# Shaping a nanobody against Arabidopsis SUV3

Our target was the mitochondrial DExH-box ATP-dependent RNA helicase DExH16, or SUV3, from Arabidopsis thaliana.

Target sequence, possibly a single domain: LVEDILKVTGDDVEVHTYERLSPLVPLKVPVSSVSSIKTGDCLVTFSRKDIYAYKKTIERAGKHLCSVVYGSLPPETRTAQATRFNDETNDFDVLVASDAIGMGLNLNISRIIFSTLQKYDGSETRDLTVSEIKQIAGRAGRFQSKFPIGEVTCLHKEDLPLLHSSLKSPSPILERAGLFPTFDLLS

Starting nanobody: DVQLVESGGGLVQPGGSLRLSCAASGFTFSEYAVGWFRQAPGKEREFIGAISWSGYDTYYAVSEKGRFTISRDNSKNTLYLQMNSLRPEDTAVYYCAAGEYSDTLDFEYDYWGQGTLVTVSS

A model of the two together, with the target as the first chain:
Amino acid sequence: LVEDILKVTGDDVEVHTYERLSPLVPLKVPVSSVSSIKTGDCLVTFSRKDIYAYKKTIERAGKHLCSVVYGSLPPETRTAQATRFNDETNDFDVLVASDAIGMGLNLNISRIIFSTLQKYDGSETRDLTVSEIKQIAGRAGRFQSKFPIGEVTCLHKEDLPLLHSSLKSPSPILERAGLFPTFDLLS
Amino acid sequence: DVQLVESGGGLVQPGGSLRLSCAASGFTFSEYAVGWFRQAPGKEREFIGAISWSGYDTYYAVSEKGRFTISRDNSKNTLYLQMNSLRPEDTAVYYCAAGEYSDTLDFEYDYWGQGTLVTVSS
Repeated sequence: LVEDILKVTGDDVEVHTYERLSPLVPLKVPVSSVSSIKTGDCLVTFSRKDIYAYKKTIERAGKHLCSVVYGSLPPETRTAQATRFNDETNDFDVLVASDAIGMGLNLNISRIIFSTLQKYDGSETRDLTVSEIKQIAGRAGRFQSKFPIGEVTCLHKEDLPLLHSSLKSPSPILERAGLFPTFDLLS
Repeated sequence: DVQLVESGGGLVQPGGSLRLSCAASGFTFSEYAVGWFRQAPGKEREFIGAISWSGYDTYYAVSEKGRFTISRDNSKNTLYLQMNSLRPEDTAVYYCAAGEYSDTLDFEYDYWGQGTLVTVSS
């Protein structure tokens, strides 16, 4: 635990240890070209239009096929997409997904790639919160999976500072649970 | 001029089969996702399913449960809908649609056909 805190002052690579069973590695270089997409990548975006635009762009390069996951997919379809992504016997080895992928699906993601760090929340376009960034990034790598070490980066170099600073910050939701003597603790 | 022209509609008995075609012109068909919709009298337009630009992915509304098959032939700029085991409730006007980034119920479709009537009646 103490060693993990000391590594935060270091350098180019940071390991998060807050309740995470597998390491998460923030990368210093963006994925700026389709040629840099690789097996196990999950490109995260925040509109269905962009999901299918990225899927088309990646597939047109001819090296990968993409599964898709987002909240308004029917449950059976969402499960089939996840199963296809995890299946090593086909070419659907890249995932394009929204932040609404937290339904207990087992997704063997090697690297999370943020297409943007902003989302439309139903009323305005805003930056992702620290908690949102950590939750999404934390989907890379899973203990006892084929990708036990997760990586995270962005499409755009300009987003890397916010990504890195967010991954170093305590989660606002975790901070409220831990820093407030919450109503549960005081009552 | 962009055109999507459906054909193959008509009268069919319950339990029968029908194959609809949608001929596309005026745009690069192979770069678009394409889908089928239908609208029964007095009902909202209903998504049937779609197929991706490359044909590698197909997506069907849950209600169709394997009776319908969508396919495309990019060399002929044509989308198909094979309908089997037809029921009276399948009576509707059937529309094809194309969207550069659409292959789900919620996506914007840029171009629409005029529709072809399918009547399932004994």

Every structure and every verdict on binding here was computed, not measured.

## CDR2 and CDR3

Round 1 made two binder substitutions, Y56G in CDR2 and L105F in CDR3. Y56 had rested against target L65, while L105 had no regular partner. The variant ranked worse than the starting design, which remained our reference, the design to beat. It could not be placed reliably on the target, leaving no new contacts to read. Glycine may have cost packing and loosened the loop, but the phenylalanine could also have been responsible.

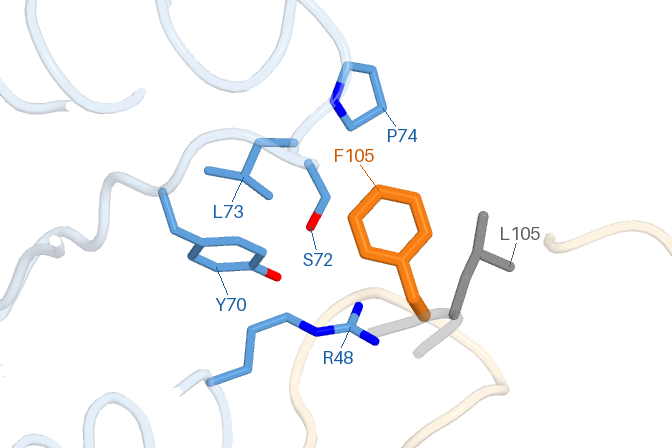
Binder L105F, with the old side chain in gray, the new one in orange, and target R48, Y70, S72, L73 and P74 in blue. Each close-up shows one of several predicted models, with close polar atoms joined by dashes; the text follows the consensus of the predictions, so the two can differ.

Round 2 combined A33D, Y59W, T104Y and Y109S. Binder Y59 had leaned on target L73, T104 had grazed target Y52 and Y70, and the other two had no lasting contacts. This design ranked far better and became the reference, with all four substitutions carried forward.

The pose shifted. Binder Y104 lay against target Y52, V68, L73 and Q81, with a hydrogen bond to R84 and a backbone hydrogen bond to Y52. Its neighbor L105 settled against target Y70, S72 and P74, although binder E100 lost its salt bridge to target K56. Binder D33, W59 and S109 had no consistent partners. A tyrosine can span a surface that threonine cannot, so Y104 was the likeliest contributor, but it was never tested alone.

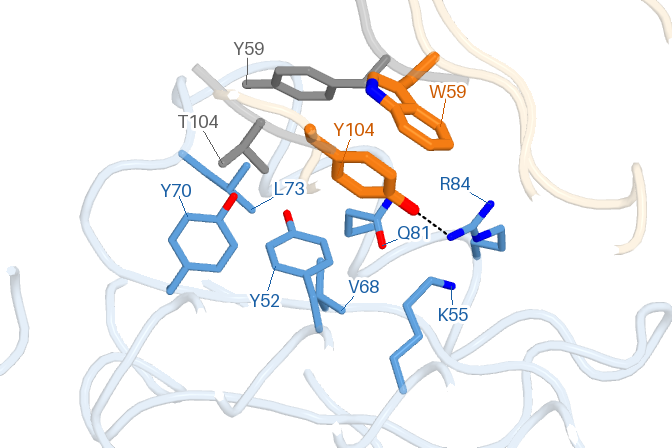
Binder T104Y and Y59W, with target Y52, V68, L73, Q81 and R84 among the residues drawn.

In round 3 came Y56H and L105F. Binder Y56 had touched target L65, and L105 had nestled among target R48, Y70, S72, L73 and P74. The pair probably ranked worse, and the reference stood. H56 still reached L65, but F105 kept only R48 and S72. Next door, binder Y104 gained target P74 while losing its packing against Y52, V68 and Q81. Perhaps the rigid ring fitted less well than leucine and disturbed its neighbor.

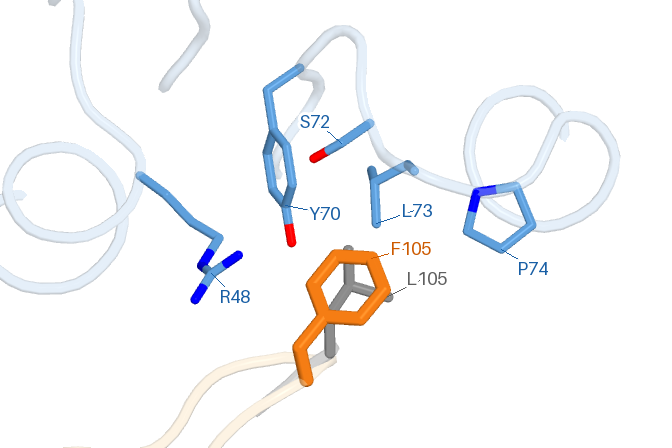
Binder L105F beside target R48, Y70, S72, L73 and P74.

Round 4 introduced S52D in CDR2, with E108S and Y111S in CDR3. None of the old residues had held a steady contact with the target. The result ranked far worse and was dropped. With no dependable pose, contacts could not explain it. The changes may have altered the loops' shape or charge balance.

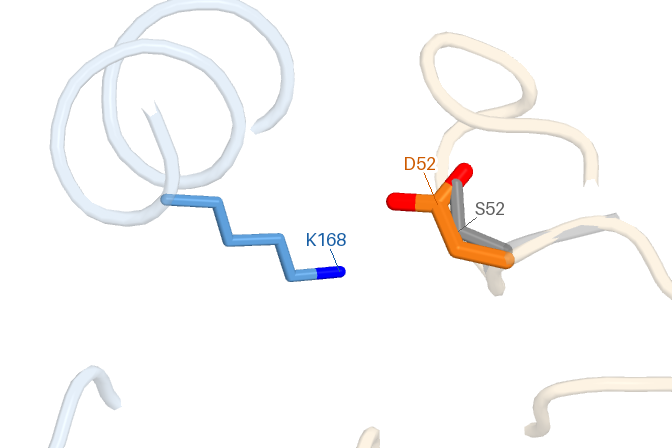
Binder S52D and target K168, with the old binder laid onto the new pose.

## CDR2 and the patch around target E59 and L65

Round 5 made a single substitution, S54H, at a CDR2 serine with no regular partner. It ranked better, and H54 joined the reference. The histidine hydrogen-bonded to target E59 and packed against both E59 and L65, while binder W53 lost contact with target K56. A ring with polar nitrogens plausibly suited this spot, where an acidic helix residue sat near a hydrophobic strand residue.

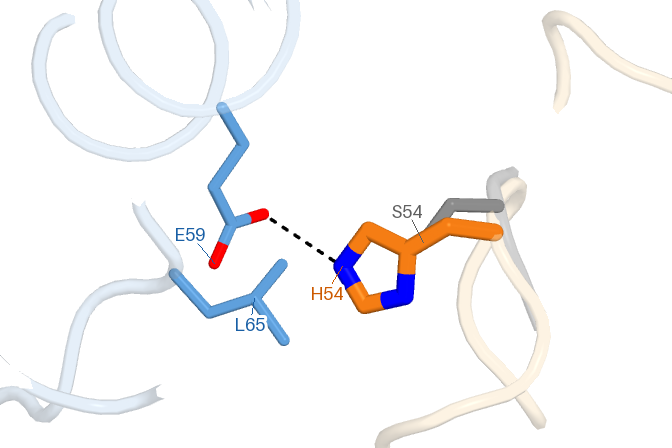
Binder S54H with target E59 and L65.

Round 6 tried D57S. This CDR2 aspartate had formed salt bridges with target K55 and R84 and rested on F92. The design ranked worse, so D57 stayed. Serine only brushed R84 and F92, and binder Y104 lost its hydrogen bond to target R84 and its packing on Q81. The carboxylate probably did two jobs, pairing with positive charges and holding R84 in place for CDR3.

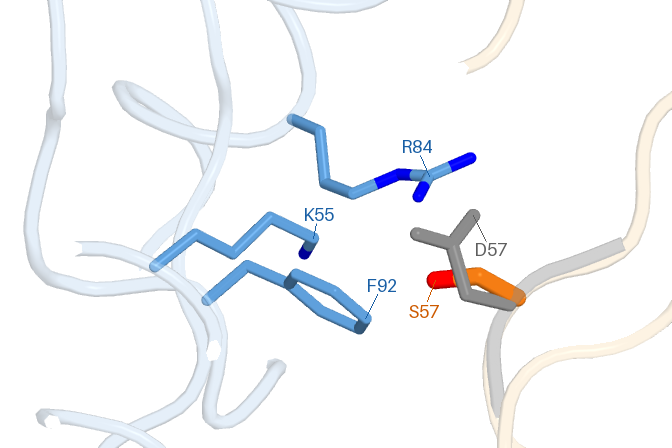
Binder D57S with target K55, R84 and F92.

Round 7 took Y56H by itself, replacing the binder tyrosine that lay on target L65. The ranking hardly moved, and the reference kept its tyrosine. Histidine covered L65 too, so either ring apparently served. New salt bridges elsewhere, from binder E100 and E108 to target R60 and K49 respectively, brought no evident benefit. In hindsight, this pointed to L105F as the likelier trouble in round 3.

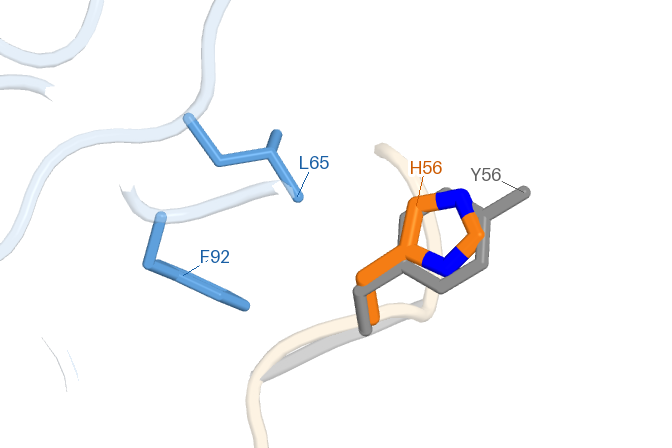
Binder Y56H near target L65 and F92.

Round 8 paired D33E in CDR1 with H54S. Binder D33 had lacked a stable contact, whereas H54 had engaged target E59 and L65. The combination ranked far worse and was discarded. S54 merely skimmed E59, and E33 scarcely reached target K56. Backbone hydrogen bonds from binder E100 to target K56 and from binder Y104 to target Y52 also disappeared. Losing histidine likely explained part of the drop, and the longer acid at 33 may have unsettled CDR3.

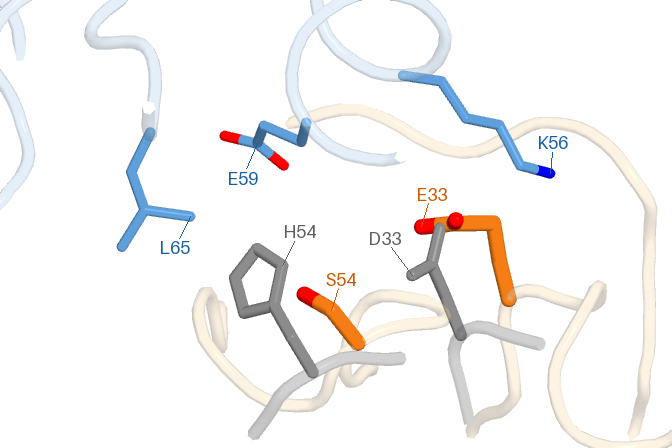
Binder H54S and D33E with target K56, E59 and L65.

Round 9 brought together S30D, H54S and Y56R. Binder S30, in CDR1, had no regular partner, H54 had contacted target E59 and L65, and Y56 had shared L65. This one ranked about level with the reference and was not adopted. R56 lay along L65, while D30 and S54 made no lasting contacts. The other substitutions seemed to compensate for the missing histidine, though the contacts did not show how.

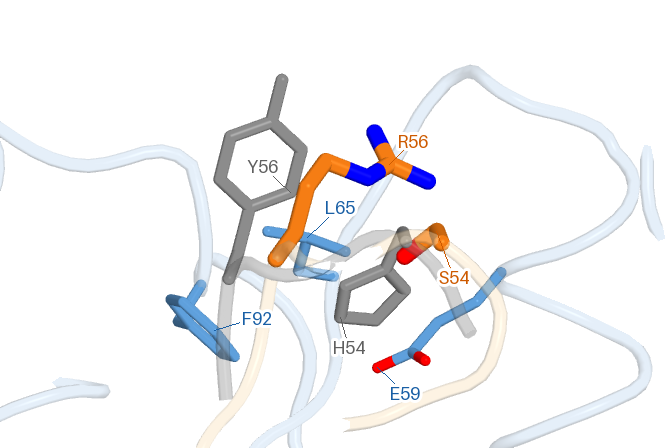
Binder Y56R and H54S with target E59, L65 and F92.

## Along the target helix bearing K55 and R60

Round 10 combined S30D with S52Y, replacing two binder serines that had no steady hold on the target. The design ranked better and took over as the reference. The binder's new Y52 packed against target K55, and D30 just reached target R60. Binder E31 lost a backbone hydrogen bond to target K56, and binder D57 came near the like-charged target E59. An aromatic ring against lysine's hydrocarbon stem could have helped, as could an acid near arginine, and this round did not separate them.

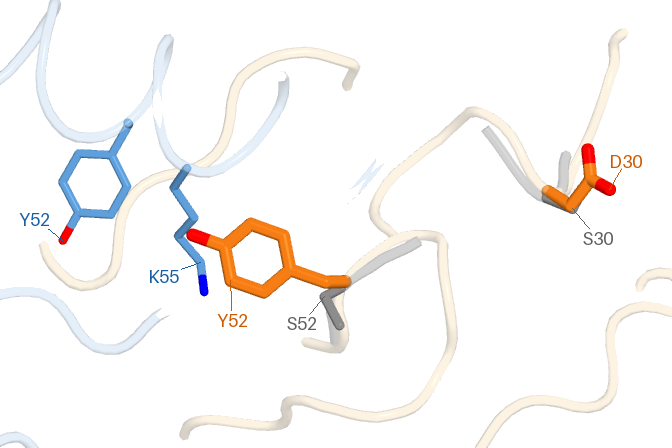
Binder S52Y and S30D, with the target's own Y52 and K55.

Round 11 tested D30Y alone, at the binder aspartate that had grazed target R60. It ranked slightly worse, leaving D30 in place. Tyrosine also made only glancing contact with R60, which suggested a modest preference for negative charge at this edge.

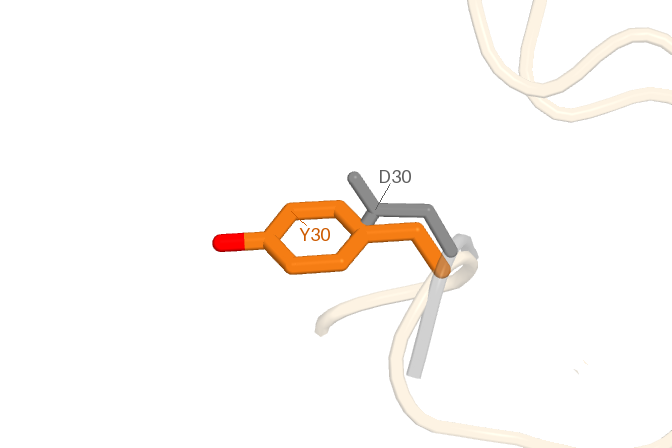
Binder D30Y, with no target residue close enough to be drawn.

## Around target K55, D91 and F92

Round 12 made the binder substitutions Y52S, Y56R and G99S. The two tyrosines had rested on target K55 and L65 respectively, and G99 in CDR3 had no consistent partner. The variant ranked worse and was set aside. R56 packed on target L65 and F92 and formed a salt bridge with D91, but S52 let go of K55, and S99 only brushed target K56. The missing ring, the loss of a flexible glycine, or both may have outweighed the new bridge.

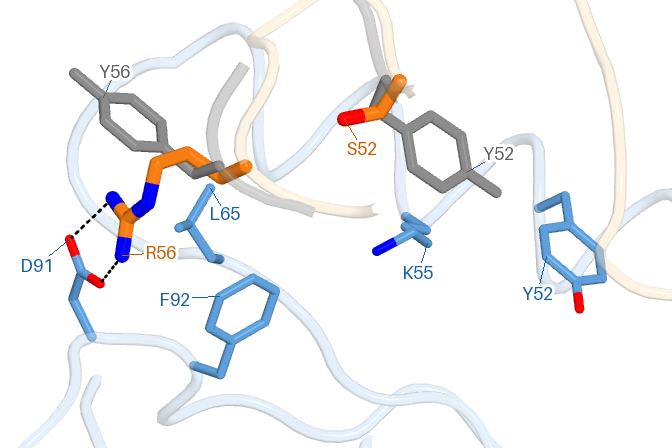
Binder Y56R and Y52S with target Y52, K55, L65, D91 and F92.

Round 13 repeated Y52S and Y56R, this time with V62K. Again the binder tyrosines had touched target K55 and L65, while the framework valine had no regular contact. The ranking was essentially unchanged, and so the reference stayed. S52 again lost K55, R56 made the same contacts as in round 12, and K62 formed a salt bridge with target E76. That extra charge pair may have offset a loss, although keeping binder G99 could also explain the difference between the two rounds.

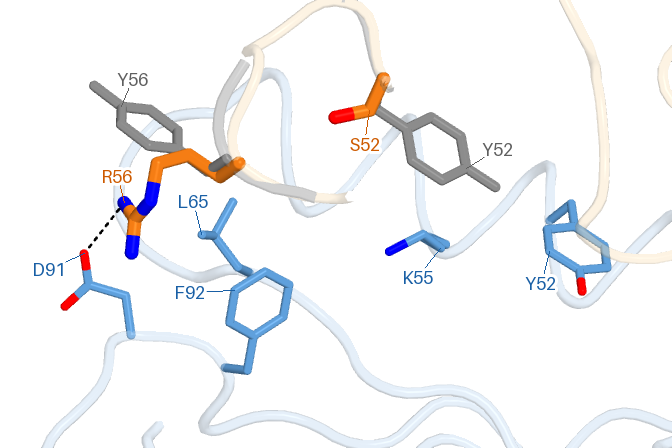
Binder Y56R and Y52S from round 13, beside target Y52, K55, L65, D91 and F92.

Round 14 coupled Y52Q with Y56R, replacing the same binder rings on target K55 and L65. It ranked worse than the reference. Q52 hydrogen-bonded to K55, and R56 touched L65 and bridged to target D91. Those polar links apparently did not make up for aromatic packing, though neither substitution was tested alone.

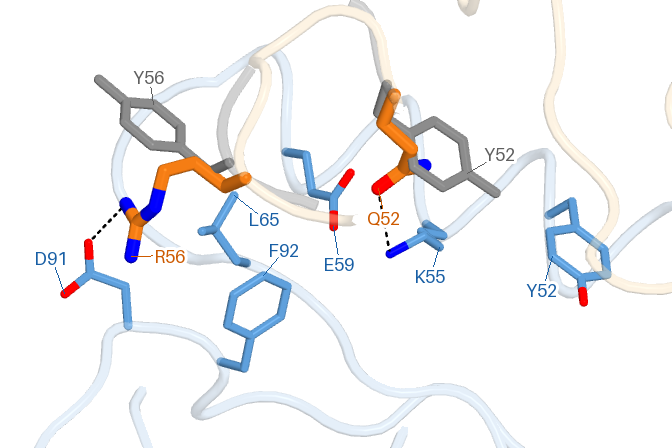
Binder Y56R and Y52Q with target K55, E59, L65, D91 and F92.

## The interface as a whole

The best design was the one from round 10, carrying S30D, A33D, S52Y, S54H, Y59W, T104Y and Y109S. It ranked far better than the start, and its interface was predicted with confidence.

Final nanobody: DVQLVESGGGLVQPGGSLRLSCAASGFTFDEYDVGWFRQAPGKEREFIGAIYWHGYDTWYAVSEKGRFTISRDNSKNTLYLQMNSLRPEDTAVYYCAAGEYSDYLDFESDYWGQGTLVTVSS

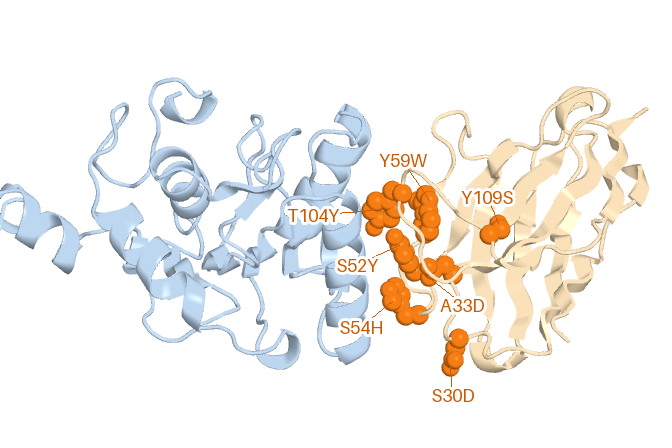
The final complex, with the target in pale blue, the binder in pale orange, and side chains that differ from the start as orange spheres.

So what did this target want? In the binder's CDR3, the predictions favored a design with tyrosine at 104, packing on target Y52, V68 and Q81 and hydrogen-bonding to R84. Beside it, leucine at 105 seemed preferable to phenylalanine, and D103, never varied, paired with target R48.

In CDR2, they favored an aspartate at 57 for target K55 and R84, a histidine at 54 for target E59 and L65, and probably an aromatic ring at 52 against target K55. Binder W53, also never varied, covered target E59 and R60. Binder position 56 accepted tyrosine or histidine against target L65, and position 30 in CDR1 slightly preferred aspartate to tyrosine.

The predictions argued against trimming binder D57 to serine, and most strongly against two combinations: D33E with H54S, and S52D with E108S and Y111S. They favored keeping the packing of both loops intact, since added salt bridges did not reliably lift a design.